Side-chain substitutions in a minibinder against a bacterial DUF3136 protein

The target, a bacterial DUF3136 domain-containing protein or one domain of it, has the sequence MTTSSLSIGELEASYPLYCKALKILIRQGKTGRELQRTVCWDRLRLLHRSLPRQYKSPERLMLMIQTDLSKKVAA

The 93-residue minibinder starts as SAQLRELINQVRELIRRSRSRRDRRRLRRMARYGSRFLRAAERRGLSPRKIRDFVLFFRPVLDSVENAPSFSGSGVVNEDDLDVLRGLLDEWA

Folding the sequences together gives this model.
């Protein structure tokens, strides 16, 4: 049983549309609760059942994506 | 693309069957976003990848309405999903 977690880059490579949709929602100022009600979250949740807890938490996933977006803007 | 046009037609059929004014309003928004994206793709020549990606998001939203209970429990299009479609349109079209 592997404990490796997906990086943001691996998530984008595997699920580019849903990751893009999450970025759009984050840029629009949506909350974790609003994000949880979307089709993109529902589909990610079902696909990621075996993934580490960080990817199952919408708040933590949002933070990871926000951090990644900030790094890309700063670079 | 022919795939997006077909999905828009399916949305229009759902509008015709809908008994709820709110459901029809939201479905009309979905159809409008799809049609605007298709028009932009034809007029400005959006990349085939962007068209494919829009369709790949459009389909699951339509499927969730047709299967009803997956995210709203009512078969009504979630406004946040419409905001995603609008965001894709604004960024890509």
């Amino acid at each position: 049983m592997t404990t490796s977690s997906l990086s943001i880059g691996e998530l984008e490579a595997s699920y580019p549309l849903y990751c893009k949709a999450l970025k759009i929602l984050i840029r629009q100022g949506k909350t974790g609760r609003e994000l949880q009600r979307t089709v993109c979250w529902d589909r990610l949740r079902l696909l990621h059942r075996s993934l580490p807890r960080q990817y199952k938490s919408p708040e933590r996933l949002m933070l990871m994506i926000q951090t990644d977006l900030s790094k890309k803007v700063a670079a | 693309s022919a795939q997006l046009r077909e999905l828009i037609n399916q949305v229009r059929e759902l509008i015709r069957r809908s008994r709820s004014r709110r459901d029809r309003r939201r479905l009309r928004r979905m159809a409008r976003y799809g049609s605007r994206f298709l028009r932009a793709a034809e007029r400005r020549g959006l990349s085939p990848r962007k068209i494919r990606d829009f369709v790949l998001f459009f389909r699951p939203v339509l499927d969730s309405v047709e299967n009803a209970p997956s995210f709203s429990g009512s078969g009504v299009v979630n406004e946040d999903d419409l905001d995603v479609l609008r965001g894709l349109l604004d960024e890509w079209a």

The site on the target is mostly helical. It includes a hydrophobic patch formed by L17, Y18, A21, I24, L25 and V39, along with the basic residues K20, R27, K30, R37 and R43. The binder meets it mainly through its third and fourth helices. All structures and binding outcomes here come from computation, not from experiment. Each variant is compared with the parent sequence, meaning the best design up to that point.

The first variant is L88V, in helix 4, where the leucine rests against target I24. Predicted affinity is lower, and the variant cannot be placed reliably on the target. Valine is shorter and less suited to a helix, so it may fill this space poorly.

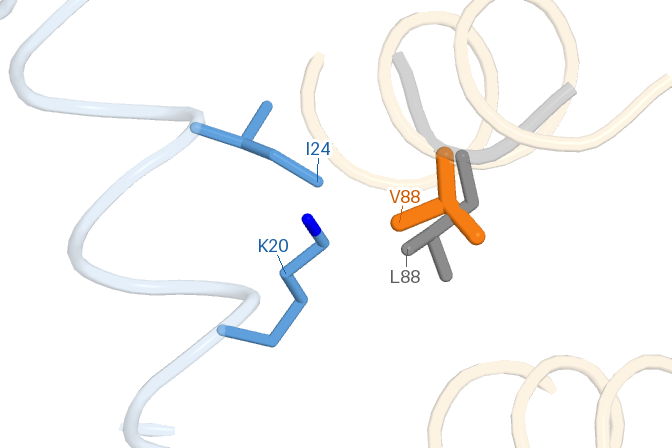
L88V near target K20 and I24, overlaid on the parent's pose, with the old side chain gray, the new one orange and target residues blue. In every panel, a dashed line is a polar contact in that particular model; the text counts only contacts that most of the models share.

S70Q alters a binder loop residue that makes no consistent contact with the target. Predicted affinity is essentially unchanged. The glutamine also stays clear of the interface, and the parent keeps its serine.

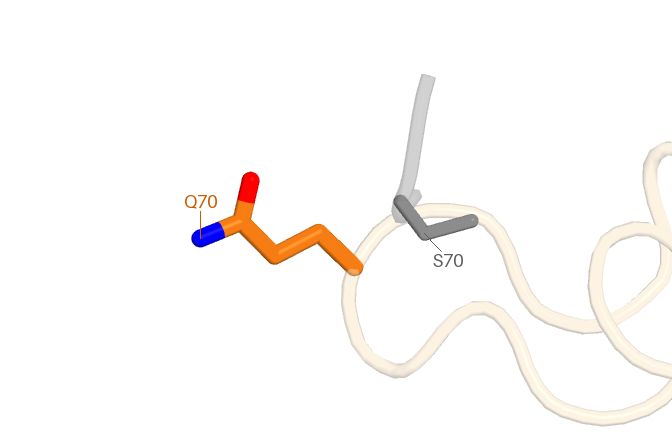
S70Q, with the parent overlaid on the variant's pose and no target residue near enough to draw.

The next variant combines L56V and E91Y. L56, in helix 3, grazes target L17, while E91, in helix 4, forms salt bridges with target K20 and R27. The pair is predicted to bind worse, with no dependable model of the complex. Losing the acid beside these basic residues is a plausible cause, though the valine may contribute.

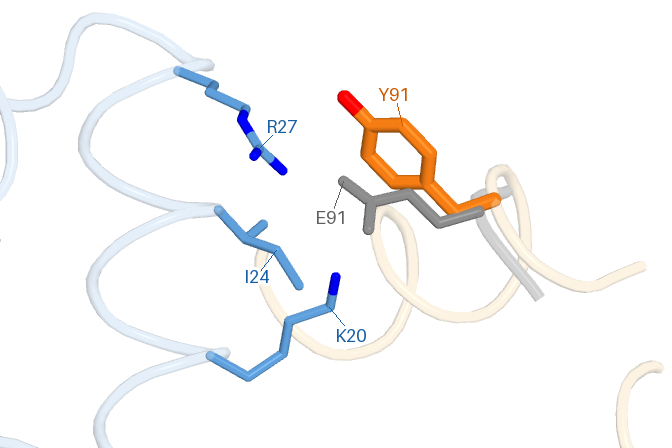
E91Y overlaid on the parent's pose, with target K20, I24 and R27.

D53A and D81F replace aspartates in helices 3 and 4. D53 lies against target L17, and D81 contacts target T38 and V39, hydrogen bonding to the V39 backbone. Together they are expected to reduce affinity, and the binding mode becomes uncertain. Phenylalanine cannot make that hydrogen bond, which may explain the loss, but the alanine could also matter.

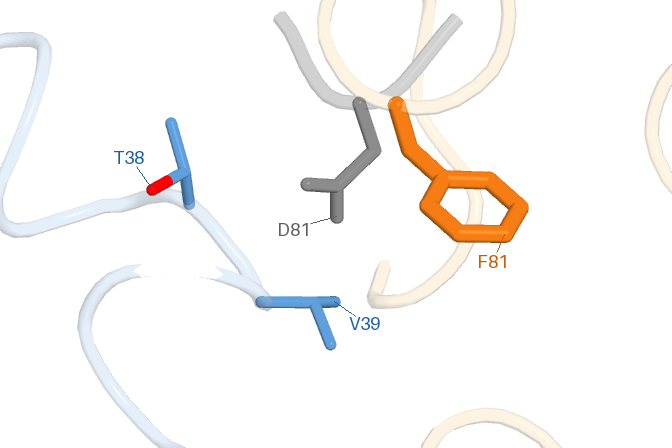
D81F beside target T38 and V39.

P60D replaces a helix 3 proline that touches target V39. This variant is predicted to bind better. The aspartate keeps the V39 contact, hydrogen bonds to target Y18 and forms a salt bridge with target R43, although binder V61 loses touch with V39. An acid appears to suit these polar partners, and removing proline may also steady the helix. P60D enters the parent sequence.

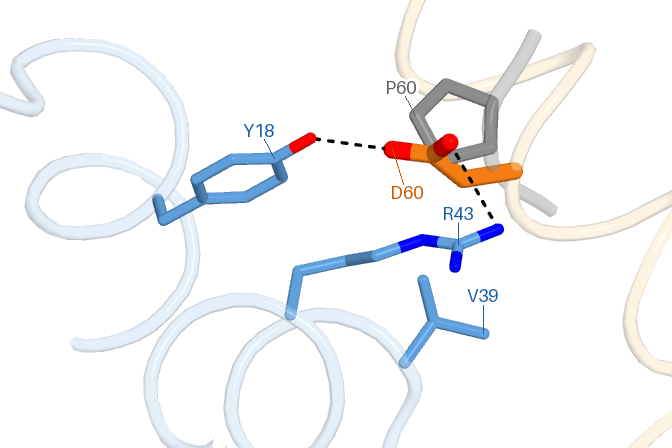
P60D among target Y18, V39 and R43.

In helix 4, D80 forms a salt bridge with target K30 but also sits near the like charge of target E34. With D80T, predicted affinity stays about level. Threonine contacts target L25 and T38 instead, and a few contacts shift elsewhere. The lost attraction may be offset by new packing and less repulsion. The parent retains D80.

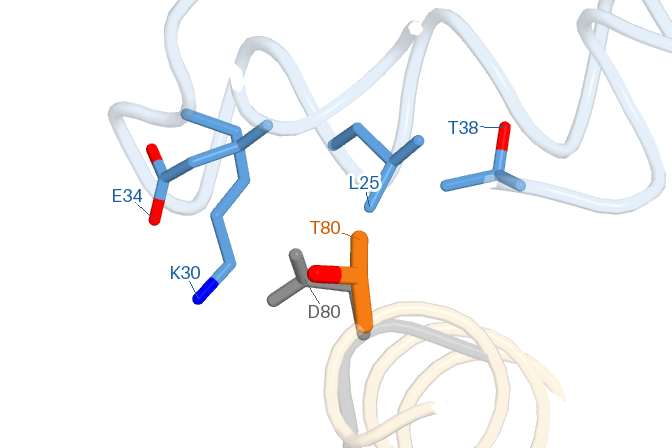
D80T with target L25, K30, E34 and T38.

G87Y puts a large ring on helix 4, where glycine only brushes target I24. The substitution is expected to have little effect on affinity. Tyrosine settles against I24 while binder L88 loses that contact, so one side chain may simply stand in for another. It is not carried forward.

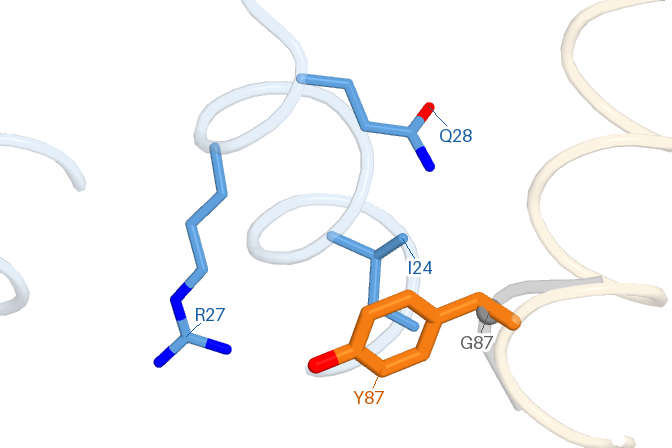
G87Y near target I24, R27 and Q28.

L88Y and E91L together alter the leucine against target I24 and the glutamate paired with target K20 and R27. Predicted affinity is much lower, and no convincing complex emerges. The ring may crowd I24, and leucine cannot form salt bridges; either could be responsible.

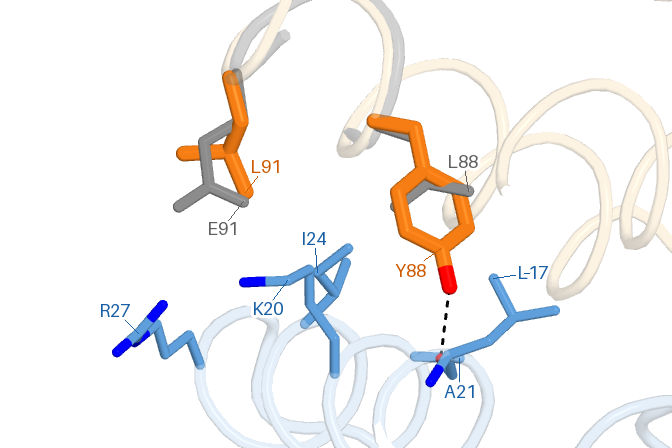
L88Y and E91L facing target L17, K20, A21, I24 and R27.

D53L and D81Y return to the aspartates that meet target L17 and the backbone of target V39. This variant is predicted to bind far worse, and its placement is unreliable. A bulky ring at position 81 may be unable to reproduce the close backbone interaction, although the leucine's share is unknown.

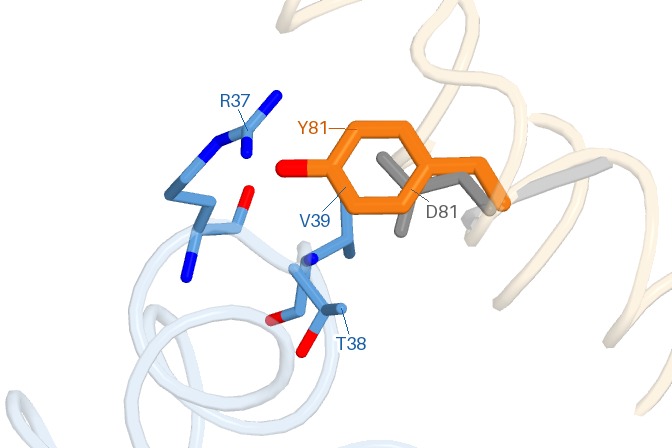
D81Y overlaid on the parent's pose, with target R37, T38 and V39.

Another variant joins D63G with D81K. D63, in helix 3, forms a salt bridge with target R43, and D81 holds the target backbone at V39. The combination is expected to reduce affinity sharply and yields no trustworthy pose. Lysine cannot accept a hydrogen bond as aspartate does, while glycine removes a charge pair and may loosen the helix.

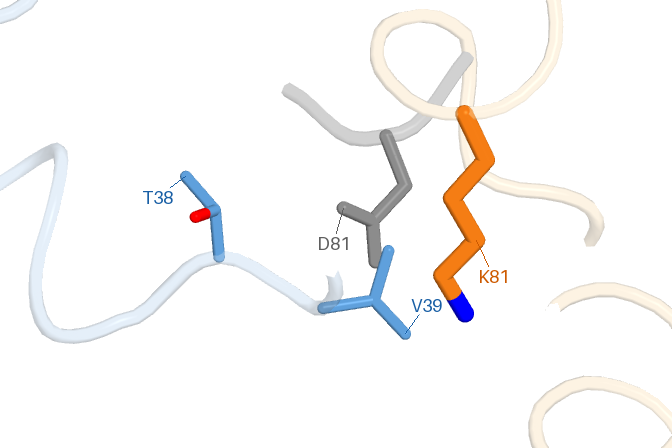
D81K beside target T38 and V39.

D60H and D80Y remove the acid that engages target Y18, V39 and R43 and the acid paired with target K30. Predicted affinity is lower. Histidine still touches the same neighbors, but without the hydrogen bond or salt bridge. Tyrosine lies against K30 and hydrogen bonds to target E34. Since D80T is tolerated, the lost polar interactions at position 60 are the likelier cause, though the tyrosine cannot be ruled out.

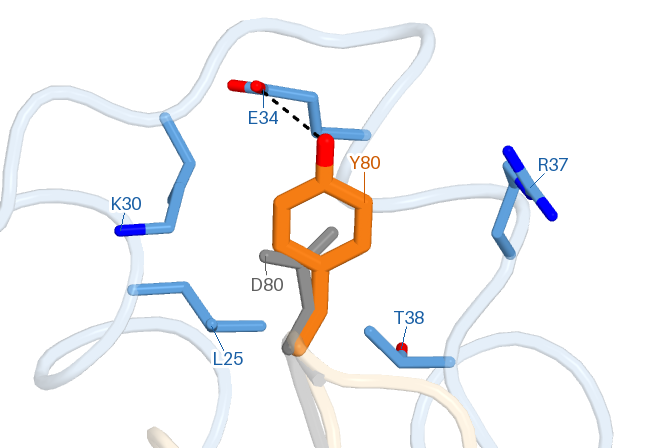
D80Y with target L25, K30, E34, R37 and T38.

V84Y enlarges a helix 4 residue that nestles against target A21 and L25. Predicted affinity falls steeply, and the binder has no well-defined position on the target. The space over the small A21 side chain probably fits valine but leaves too little room for tyrosine.

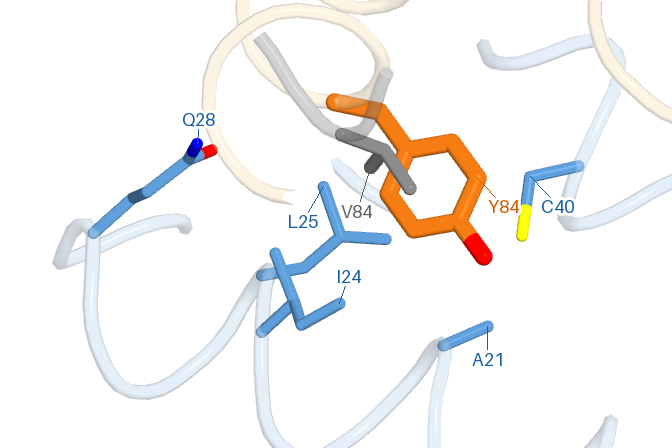
V84Y among target A21, I24, L25, Q28 and C40.

L56R and F57M change adjacent residues in helix 3. Both originals contact target L17, and F57 also reaches target V39 and C40. The pair is expected to enhance affinity. Arginine maintains the L17 contact, presumably through its aliphatic stem, and methionine lies against target L17 and Y18. A flexible side chain may fit this patch more easily than a rigid ring, but neither substitution can be credited alone. Both join the parent sequence.

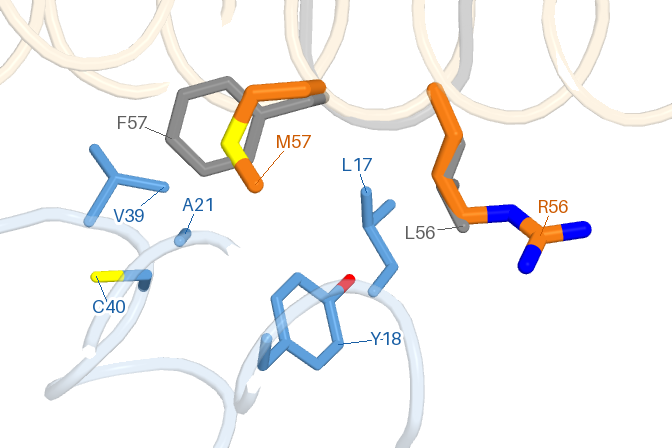
L56R and F57M with target L17, Y18, A21, V39 and C40.

D83K reverses a charge in helix 4. The aspartate forms a salt bridge with target K30, and its backbone hydrogen bonds to target Q28. The variant is predicted to bind about as well as the parent. Lysine leans against Q28 and brings a like charge close to K30, which suggests that the original salt bridge contributes little. D83 stays.

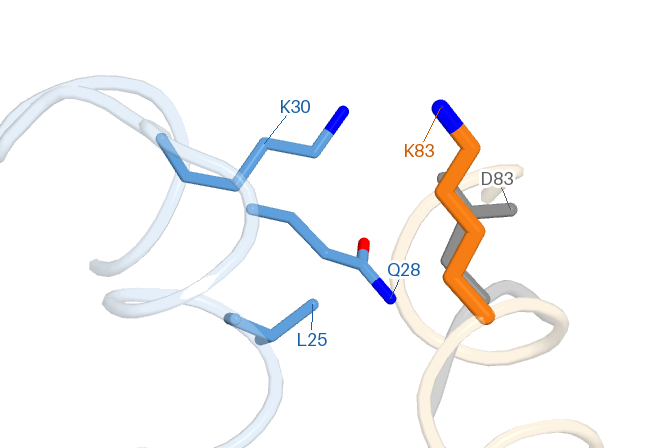
D83K near target L25, Q28 and K30.

L88I and E91R alter the leucine now touching target K20 and I24 and the glutamate paired with K20. This variant is predicted to bind much worse. Isoleucine makes only glancing contact with I24, arginine sits near the like charge of target R27, and binder D83 loses its backbone hydrogen bond to target Q28. Poorer packing and charge repulsion may both unsettle helix 4.

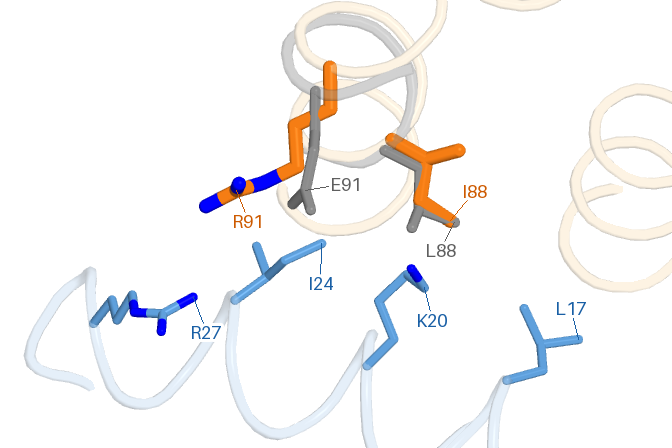
L88I and E91R facing target L17, K20, I24 and R27.

D63L replaces an aspartate that, in the current parent, only skims target R43. Predicted affinity hardly moves. Leucine makes no lasting target contact, so position 63 seems peripheral here and is left as it is. This points toward D81K in the earlier D63G pair, although both the parent and the replacement differ.

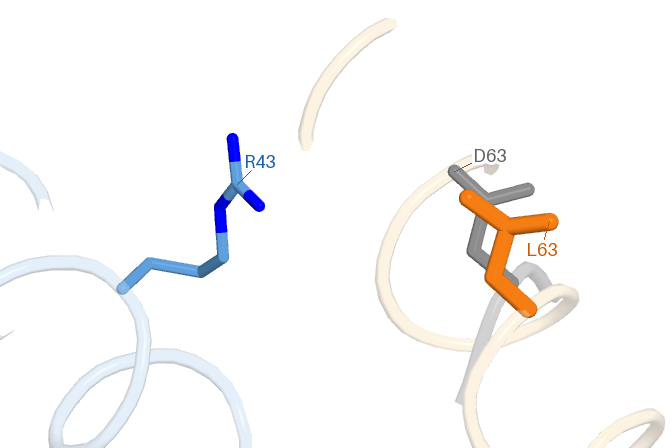
D63L near target R43.

R26K and D53I combine a helix 2 position away from the interface with the aspartate against target L17. Predicted affinity is higher. The lysine makes no regular target contact, and the isoleucine only just reaches L17, so the contacts do not explain the gain. Removing a charge beside a hydrophobic residue may help, but that effect is not isolated. Both substitutions are carried forward.

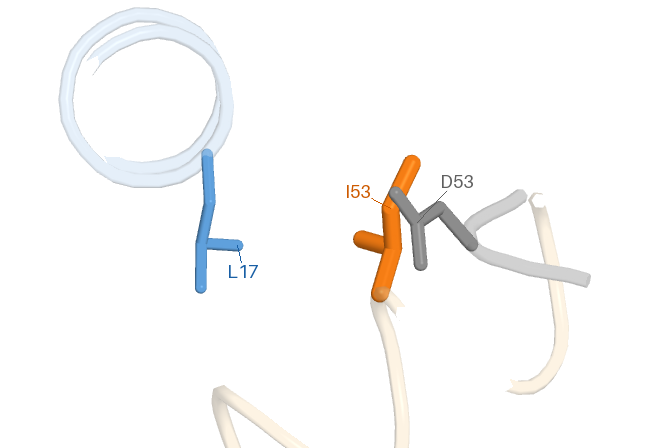
D53I beside target L17.

I53K and D81T alter the isoleucine at the edge of target L17 and the aspartate bonded to the target V39 backbone. They are expected to reduce affinity greatly, and the complex can no longer be modelled with confidence. Threonine is small and polar but may lack the reach and charge of aspartate. A lysine beside L17 may add to the loss.

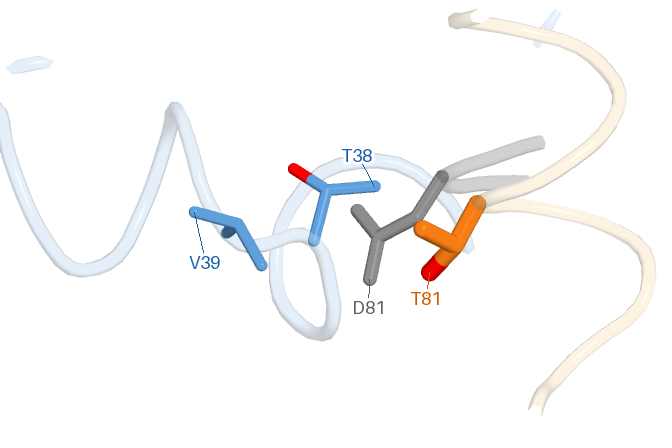
D81T overlaid on the parent's pose, with target T38 and V39.

The best design carries R26K, D53I, L56R, F57M and P60D. It is predicted to bind far better than the starting sequence, with a confidently modelled interface. Its sequence is SAQLRELINQVRELIRRSRSRRDRRKLRRMARYGSRFLRAAERRGLSPRKIRIFVRMFRDVLDSVENAPSFSGSGVVNEDDLDVLRGLLDEWA

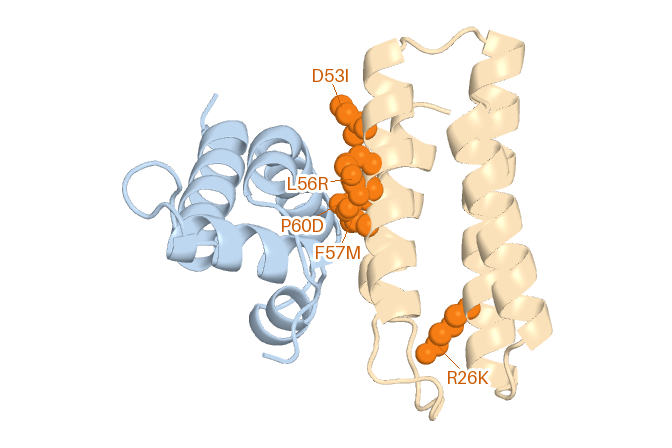
The final complex, with the target pale blue, the binder pale orange and side chains that differ from the start shown as orange spheres.

Against this target, the predictions favor closely fitted hydrophobic side chains combined with well-placed acids. On helix 3, aspartate at position 60 engages target Y18 and R43, and the R56 and M57 pair covers target L17, with isoleucine accepted nearby at 53. On helix 4, position 84 favors a compact valine against target A21 and L25, and position 88 favors leucine against target I24. Binder D81, bonded to the target V39 backbone, and E91, paired with target K20, are worth preserving: every variant replacing either has lower predicted affinity, though each also carries a second substitution. In the final model, binder N78 also hydrogen bonds to the target R37 backbone and W92 rests on target K20, but neither is tested.

Binder positions 63, 70, 80, 83 and 87 each tolerate a substitution without predicted benefit, so a modelled salt bridge is not always an important one. The predictions argue against a large ring at 84, a shorter side chain at 88 and, less directly, loss of the acids at 60, 81 and 91.